Mutating a minibinder against a MutS-like domain

The target is the DNA mismatch repair protein MutS-like N-terminal domain-containing protein from Bacteroides reticulotermitis.

Target sequence: MELREKLKITASDAHHIHLFKEGTFWKAYEGSAYLFIKFVRAYKPIKKTVKCVKSSVVSMGFPGHVLDSILEDVHLISQTDDYCVVSCTEDTYSENDFLLWKDTIEEQPLMVGKQIQKSAPVVEEKTSHAELIERIRNFRIESNTPLGCMLFLMEIQKDLNGTV

Starting binder sequence: NNYRRRLKRLLERFMEKIDELLEKMGDVDKAMSIYNAALDFAELMKKGKVEEAREFLEGFKEDAKKEKVLVDFAEIFEEAFNEYLKLQ

Modelled complex:
């Protein structure tokens, strides 16, 4: 089943969550990703521009073994070997809310981890170092995920590299 | 107190190891899917759901038999779980 067909299926039945098996992983797209993240589990989505559909597409996924635990938390509507339809207990899908949520997601690639790895020089100096140190001191690591910490560090490194 | 601080540090180290390995992956979709599984696993341990976390680890190891990219992650999951059991 190709991506365009998966998106069409998802859009045609927007009040349910459509899960597609892709190799060893399961994926949900667009409105299904939105409903899943909002009502089932707070997973992280990905937004990418997809050439074959000439638009941005939001998705989320998880490994195959996780499906059984998910099915304990939702109402199963239909299941085959590679396709699953579930509903959450709340039927609150709104296309406007989905689109607003989709706009808040940064488009890929966020996996430019090499920028984070290569930002270890201490050669720079500047008048703003005290300000950067204070921002780091006040950052609450325990209140953030590792991804959130990485994003904070990227911002610090951006300011540090732009300061002389 | 001591237990809460040690559990918090353990979970942070677990996620750090996961993130380090994810940064080396070229497949963004698979990387984010693995990250989501790591969040679920960490949450189970954080909530003290020991048997559910054990079942999760066993399931992840079964997936790793089918998907080679998961093997190194499964080792990280298992190391973290063994450390978690020592805190219990």
């Amino acid at each position: 089943m190709e991506l365009r067909e998966k998106l069409k299926i998802t859009a045609s039945d927007a009040h349910h969550i459509h899960l597609f098996k892709e190799g060893t992983f399961w994926k949900a797209y667009e409105g299904s990703a939105y409903l899943f993240i909002k009502f089932v589990r707070a997973y992280k989505p990905i937004k990418k521009t997809v050439k074959c559909v000439k638009s941005s597409v939001v998705s989320m996924g998880f490994p195959g073994h996780v499906l059984d635990s998910i099915l304990e938390d939702v109402h199963l509507i239909s299941q085959t070997d590679d396709y699953c339809v579930v509903s959450c207990t709340e039927d609150t899908y709104s296309e406007n809310d989905f689109l607003l949520w989709k706009d808040t997601i940064e488009e890929q690639p966020l996996m430019v981890g090499k920028q984070i790895q290569k930002s270890a020089p201490v050669v720079e100096e500047k008048t703003s170092h005290a300000e950067l140190i204070e921002r780091i001191r006040n950052f609450r690591i325990e209140s953030n995920t590792p991804l959130g910490c990485m994003l904070f560090l990227m911002e610090i490194q951006k300011d540090l590299n732009g300061t002389v | 107190n001591n237990y809460r601080r040690r559990l918090k540090r353990l979970l942070e180290r677990f996620m750090e190891k996961i993130d380090e390995l994810l940064e080396k992956m070229g497949d963004v979709d698979k990387a984010m899917s693995i990250y989501n599984a790591a969040l679920d696993f960490a949450e189970l341990m954080k909530k003290g759901k020991v048997e559910e976390a054990r079942e999760f680890l066993e399931g992840f190891k079964e997936d790793a038999k089918k998907e080679k990219v998961l093997v190194d992650f499964a080792e990280i999951f298992e190391e973290a779980f063994n450390e978690y059991l020592k805190l219990q």

Every structure here, and every gain, loss or lack of change in binding, is a computational estimate rather than a measurement.

1. The starting design is the first reference. Its Lys8 has no lasting contact with the target, while its Lys30, in helix 2, rests against the target's Phe25. Is K8D+K30R predicted to undermine what the reference does well? Yes, severely, so the reference stands. Asp8 makes no steady contact and Arg30 still meets Phe25, but the binder shifts. Its Phe56 loses a backbone hydrogen bond to the target's His65, and its Asp63 no longer lies against the target's Thr24 and Gly64. These losses may matter, but neither mutation can be singled out as their cause.

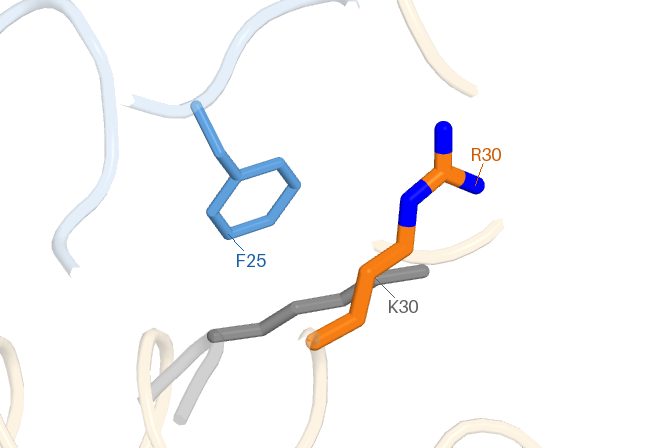
K30R beside the target's Phe25, with the old side chain in gray, the new one in orange and target residues in blue. Each close-up shows one of several predicted models, with close polar atoms joined by dashes; the discussion ignores those that don't recur across predictions.

2. The binder's Ser33, in helix 2, nestles against the target's Phe25, Gly61 and Phe62 and hydrogen-bonds to the Phe62 backbone. Is predicted binding lost with S33K? Yes, it declines sharply, and the mutation is dropped. The variant cannot be placed reliably on the target, so its contacts are unknown. Serine can bring a hydroxyl up to a backbone in very little space, and a long, charged lysine probably does not fit there.

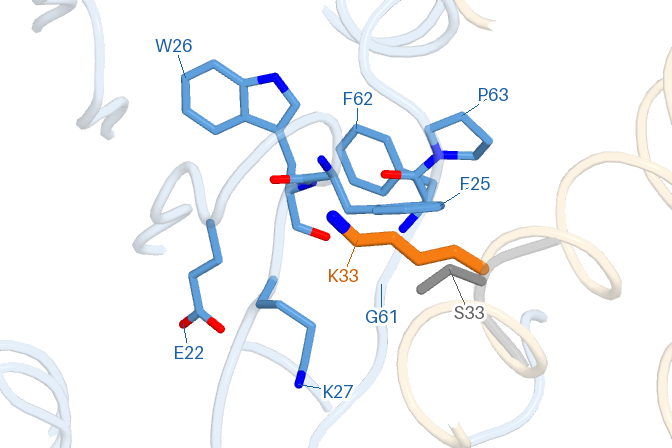
S33K laid onto the earlier design's pose, with target residues including Phe25, Gly61 and Phe62.

3. In the binder's helix 3, Glu55 has no regular partner on the target, and Phe60 leans on the target's His65. Quick question: does E55K+F60M improve predicted binding? Yes, it goes up, and this variant becomes the reference. The binder moves somewhat, with Lys55 still unengaged and Met60 taking over the His65 contact. Flexible methionine may settle against the histidine more easily than a rigid ring does, but the charge reversal at position 55 could also contribute.

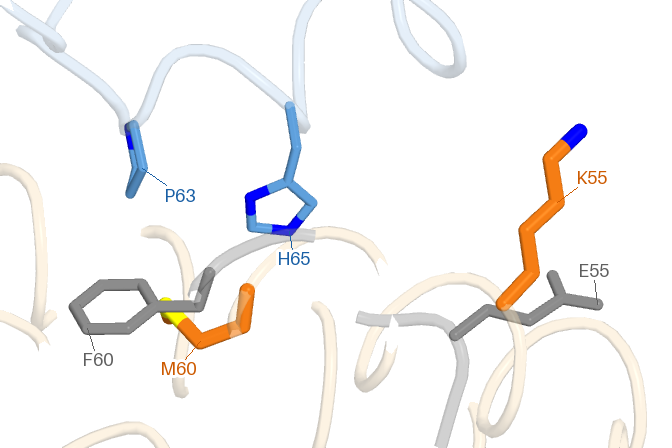
F60M and E55K, shown with the target's Pro63 and His65.

4. The binder's Asp63, in helix 3, touches the target's Thr24, Gly64 and His65. It hydrogen-bonds to the backbone of Gly64 and His65, and to the His65 side chain. What verdict would you give D63L for predicted binding? Strongly unfavorable, and the reference is unchanged. The binder adopts a different pose, with Leu63 against the target's Gln115 and Ile116. Aspartate is well suited to accepting hydrogen bonds from backbone NH groups at the start of a helix, as here. Leucine is similar in size but cannot do this, which likely removes an anchor.

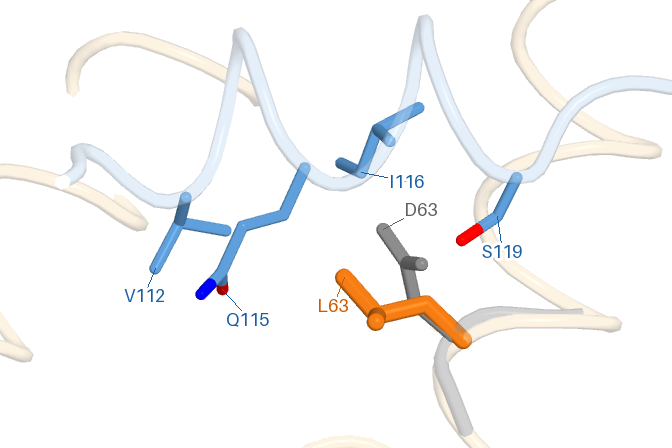
D63L with the old binder laid onto the new pose, near the target's Val112, Gln115, Ile116 and Ser119.

5. The binder's Phe56, in helix 3, lies against the target's His65 and Val66 and makes a backbone hydrogen bond to His65. Its Tyr84, in helix 4, has no steady target contact. What is your call on F56N+Y84F: keep, cut or indifferent? Keep; predicted binding improves, and this is the new reference. After a shift in pose, Asn56 only grazes His65 and Phe84 remains unengaged. The contacts do not explain the gain or show which mutation supplies it, though the aromatic ring at position 56 appears dispensable.

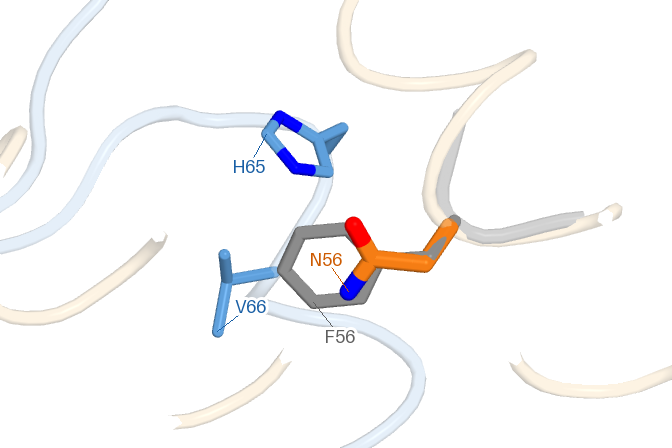
F56N beside the target's His65 and Val66.

6. The binder's Met60 sits against the target's His65, and its Leu70, in helix 4, against the target's Phe25. Is M60R+L70I expected to gain affinity? No, predicted affinity falls steeply, and the pair is discarded. Arg60 hardly reaches His65, and Ile70 loses steady contact. As the binder shifts, its Asp63 and Glu67 stop nestling against the target's Thr24, although Glu67 gains a hydrogen bond to it. Each mutation weakens a contact with a target ring, so either or both could be responsible.

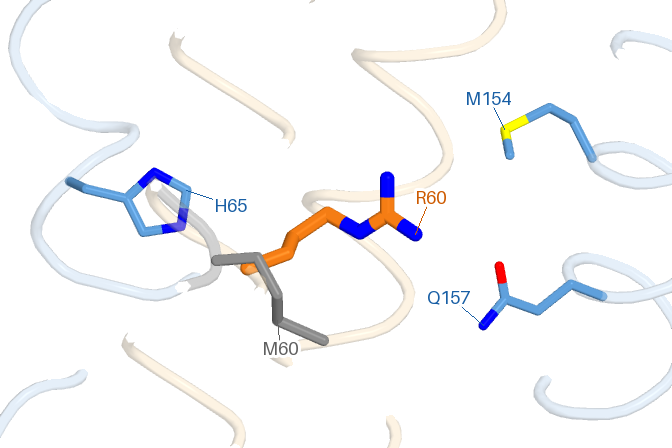
M60R with the old binder laid onto the new pose, shown with the target's His65, Met154 and Gln157.

7. In helix 2, the binder's Met32 touches the target's Ile46, Met60 and Gly61. Its Asp40 lies against the target's Arg41 and Tyr43, forming a salt bridge with the arginine and a hydrogen bond with the tyrosine. Is M32Y+D40V predicted to undermine the reference? Yes, badly, and neither mutation is kept. Tyr32 meets the target's Lys44, Pro45 and Ile46, while Val40 keeps its neighbors but cannot form the polar bonds. The shifted pose adds a contact from the binder's Asp29 to Ile46, but brings its Glu52 near the target's like-charged Glu72. Lost polar bonds and added bulk are both plausible causes.

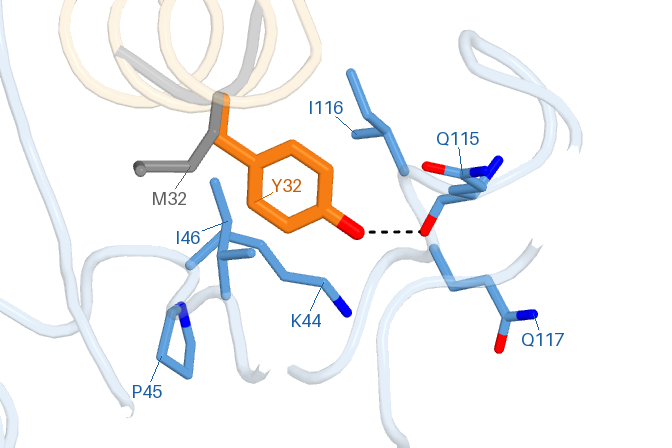
M32Y with the old binder laid onto the new pose, among target residues including Lys44, Pro45 and Ile46.

8. Also in helix 2, the binder's Asp29 forms salt bridges with the target's Lys27 and Lys48, and its Ala31 just brushes the target's Val112. Is predicted binding lost with D29S+A31W? Yes, it declines, so the reference holds. Ser29 hydrogen-bonds to Lys27, Trp31 finds no lasting partner, and the binder's Met32 picks up the target's Pro45 as the pose adjusts. A neutral hydroxyl is probably a poor substitute for a negative charge beside these lysines, though the tryptophan may share the blame.

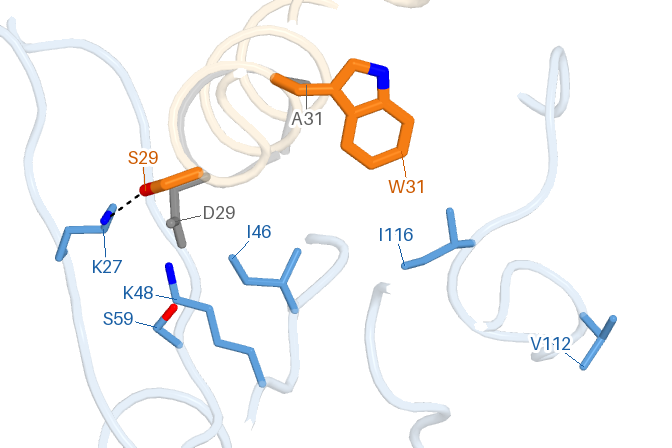
D29S and A31W, with target residues including Lys27, Lys48 and Val112.

9. The binder's Leu22, in helix 1, contacts the target's Val112, and its Asp40 bonds with the target's Arg41 and Tyr43. Quick question: does L22R+D40Q make the modelled binding better? No, it gets worse, and the pair is left behind. Arg22 has no steady contact. Gln40 touches the same residues as the aspartate and hydrogen-bonds to Arg41, but the salt bridge and the bond to Tyr43 are gone. The binder also shifts, again placing its Glu52 near the target's Glu72. Together with step 7, this suggests that position 40 needs its charge, although neither step isolates it.

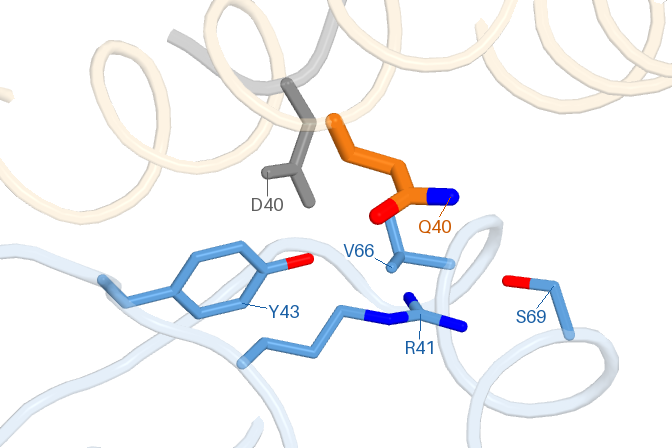
D40Q with the old binder laid onto the new pose, shown with the target's Arg41, Tyr43, Val66 and Ser69.

10. The binder's Lys30 rests on the target's Phe25, and its Asp63 touches the target's Thr24 while hydrogen-bonding to Gly64 and His65. What verdict would you give K30A+D63M? Unfavorable; predicted binding goes down, and the reference stays. Ala30 still touches Phe25, and Met63 meets Gly64 and His65 without hydrogen bonds. The repositioned binder gains contacts with the target's Pro146, Met154 and Glu155, but its Ser33 loses the bond to the target's Phe62 and its Glu67 leaves Phe25. As in step 4, a nonpolar side chain seems unable to replace Asp63, though K30A may add to the loss.

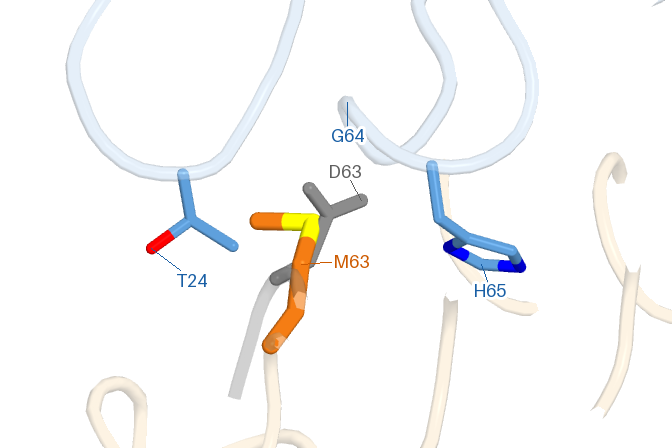
D63M with the old binder laid onto the new pose, beside the target's Thr24, Gly64 and His65.

11. The binder's Met32 reaches across the target's Ile46, Met60 and Gly61. What is your call on M32A: keep, cut or indifferent? Keep; computed binding improves, making this the reference. Ala32 touches only Ile46, and the binder's Val28 loses its own contact with that residue as the pose shifts. Less contact can therefore accompany a better prediction. A small side chain that favors helices may let helix 2 seat more comfortably, a reading consistent with the poor showing of the Tyr32 variant in step 7.

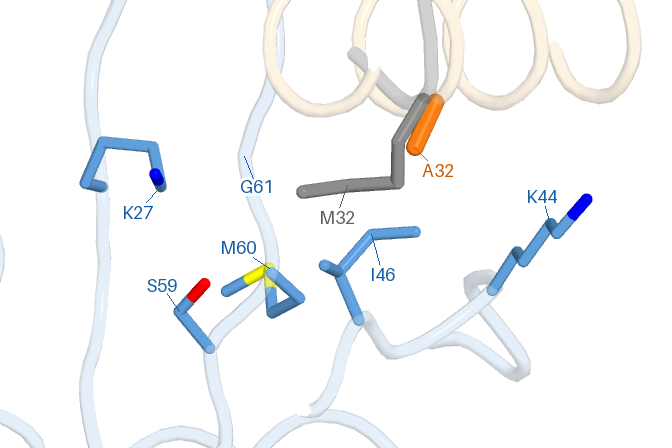
M32A among target residues including Ile46, Met60 and Gly61.

12. In helix 2, the binder's Lys30 contacts the target's Phe25, and its Tyr35 lies along the target's Lys44. Is K30L+Y35W expected to gain affinity? No, predicted affinity drops, and the pair is not carried forward. Leu30 stays on Phe25, but Trp35 holds no steady contact. In the shifted pose, the binder's Glu67 gains a hydrogen bond to the target's Thr24, while its Ser33 loses the one to the target's Phe62. Either mutation might unseat helix 2 enough to break that bond.

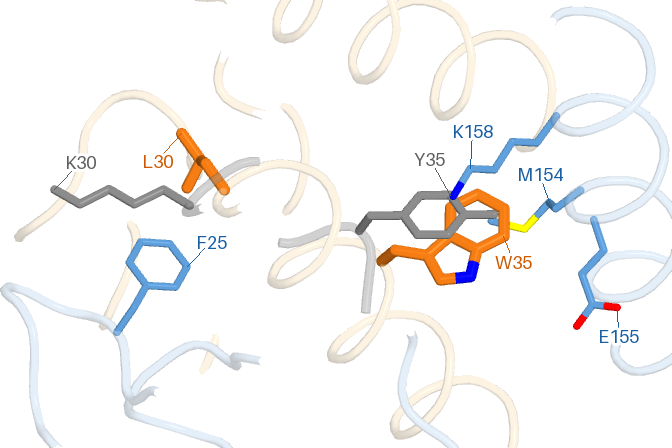
Y35W and K30L with the old binder laid onto the new pose, shown with the target's Phe25, Met154, Glu155 and Lys158.

13. In helix 3, the binder's Gly59 only skims the target's His65, while its Met60 presses against it. Is G59Y+M60N predicted to undermine the reference? Yes, by a wide margin, so both mutations are dropped. Tyr59 and Asn60 each contact His65, but the binder moves, and its Asp63 loses the target's Thr24 and the hydrogen bond to Gly64. The binder's Glu67 gains a bond to Thr24, while its Glu52 approaches the target's Glu72. Bulk at position 59 or polarity at position 60 may disturb the Asp63 anchor.

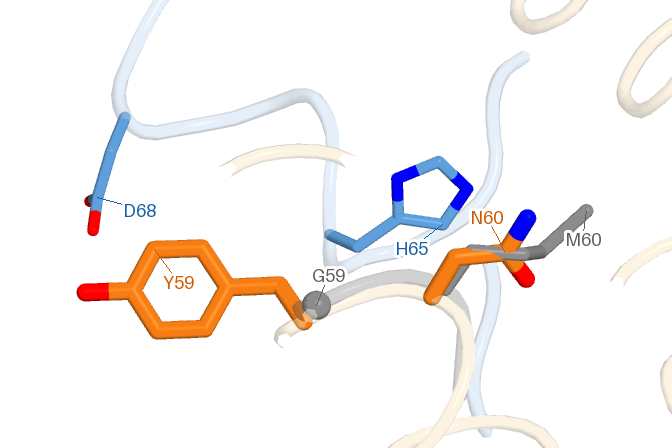
G59Y and M60N with the old binder laid onto the new pose, near the target's His65 and Asp68.

14. The binder's Gly59 and Met60 again start beside the target's His65, the glycine only just in reach. Is predicted binding lost with G59S+M60K? Yes, it declines heavily, and the reference remains. Both new residues touch His65. The pose moves, taking the binder's Tyr35 from the target's Lys44 to Ile116 and replacing the binder's Asp63 with its Lys66 at the target's Thr24. The binder's Glu52 again nears the target's Glu72. Steps 6, 13 and 14 all put a polar residue at position 60, suggesting a nonpolar preference, but each includes another mutation, and Gly59 may matter too.

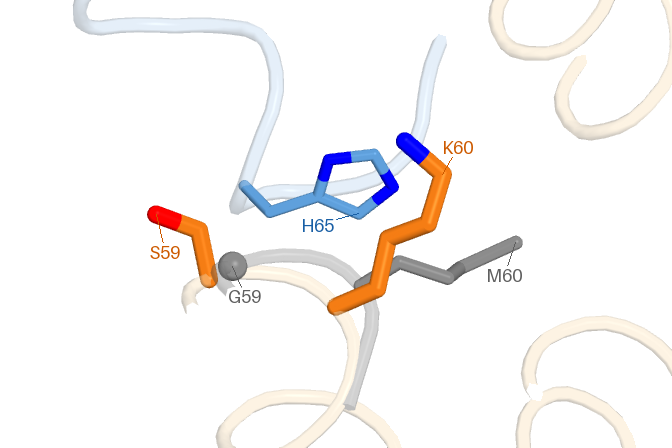
M60K and G59S with the old binder laid onto the new pose, beside the target's His65.

15. The binder's Lys30 lies against the ring of the target's Phe25. Quick question: does K30T improve predicted binding? No, it worsens, and the mutation is not kept. Thr30 still touches Phe25, but the binder shifts and its Ile34 loses that ring. New contacts from the binder's Leu11 to the target's Leu153, and from its Val28 to the target's Ile46 and Gln108, do not compensate. Variants with arginine, alanine or leucine here also fare worse, though always with a second mutation. Lysine's particular blend of slim, flexible chain and terminal charge may suit this spot.

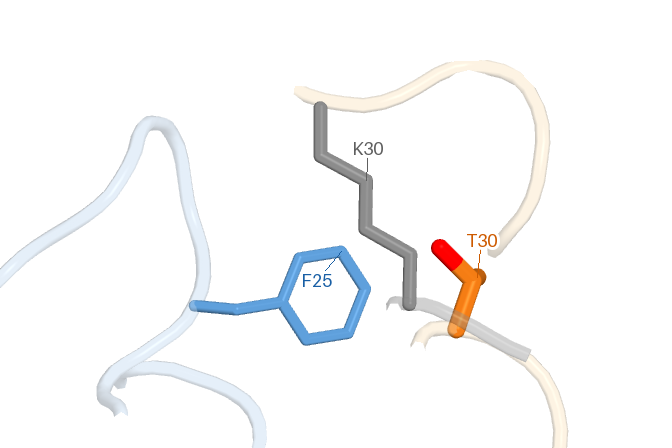
K30T with the old binder laid onto the new pose, beside the target's Phe25.

The best design overall is the reference from step 11, carrying M32A+E55K+F56N+F60M+Y84F. It is predicted to bind far better than the starting design, and its interface is modelled with confidence.

Final binder sequence: NNYRRRLKRLLERFMEKIDELLEKMGDVDKAASIYNAALDFAELMKKGKVEEARKNLEGMKEDAKKEKVLVDFAEIFEEAFNEFLKLQ

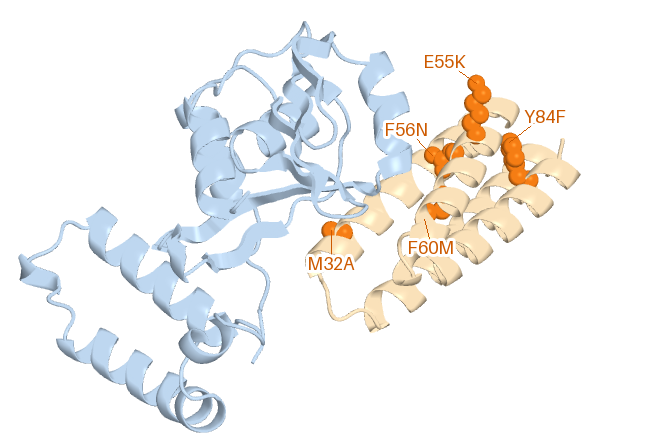
The final complex, with the target in pale blue, the binder in pale orange and the side chains that differ from the start as orange spheres.

The predictions favor a binder whose helix 2 lies close along the target, with small residues at its center. On that helix, Ser33 hydrogen-bonds to the target's Phe62 backbone, Ala32 meets the target's Ile46, and Ala37 meets its Pro63. The binder's Asn36, never mutated here, bonds to the backbone of the target's Lys44 and Gly61, and the binder's Tyr35 lies along Lys44.

They also favor aspartates at binder positions 29, 40 and 63. These face, respectively, the target's Lys27 and Lys48, its Arg41 and Tyr43, and its Gly64 and His65. Only Asp63 is tested alone, so its case is the firmest. The target's rings appear to want side chains lying against them, with the binder's Lys30, Ile34, Glu67 and Leu70 around Phe25 and its nonpolar Met60 against His65.

The predictions argue most directly against a long, charged residue at binder position 33, a nonpolar one at 63 and threonine at 30. Paired mutations further suggest avoiding loss of charge at 29 or 40, bulk at 32, and polar residues at 60 or replacements for Gly59. Extra contacts elsewhere are not predicted to make up for disturbing these positions.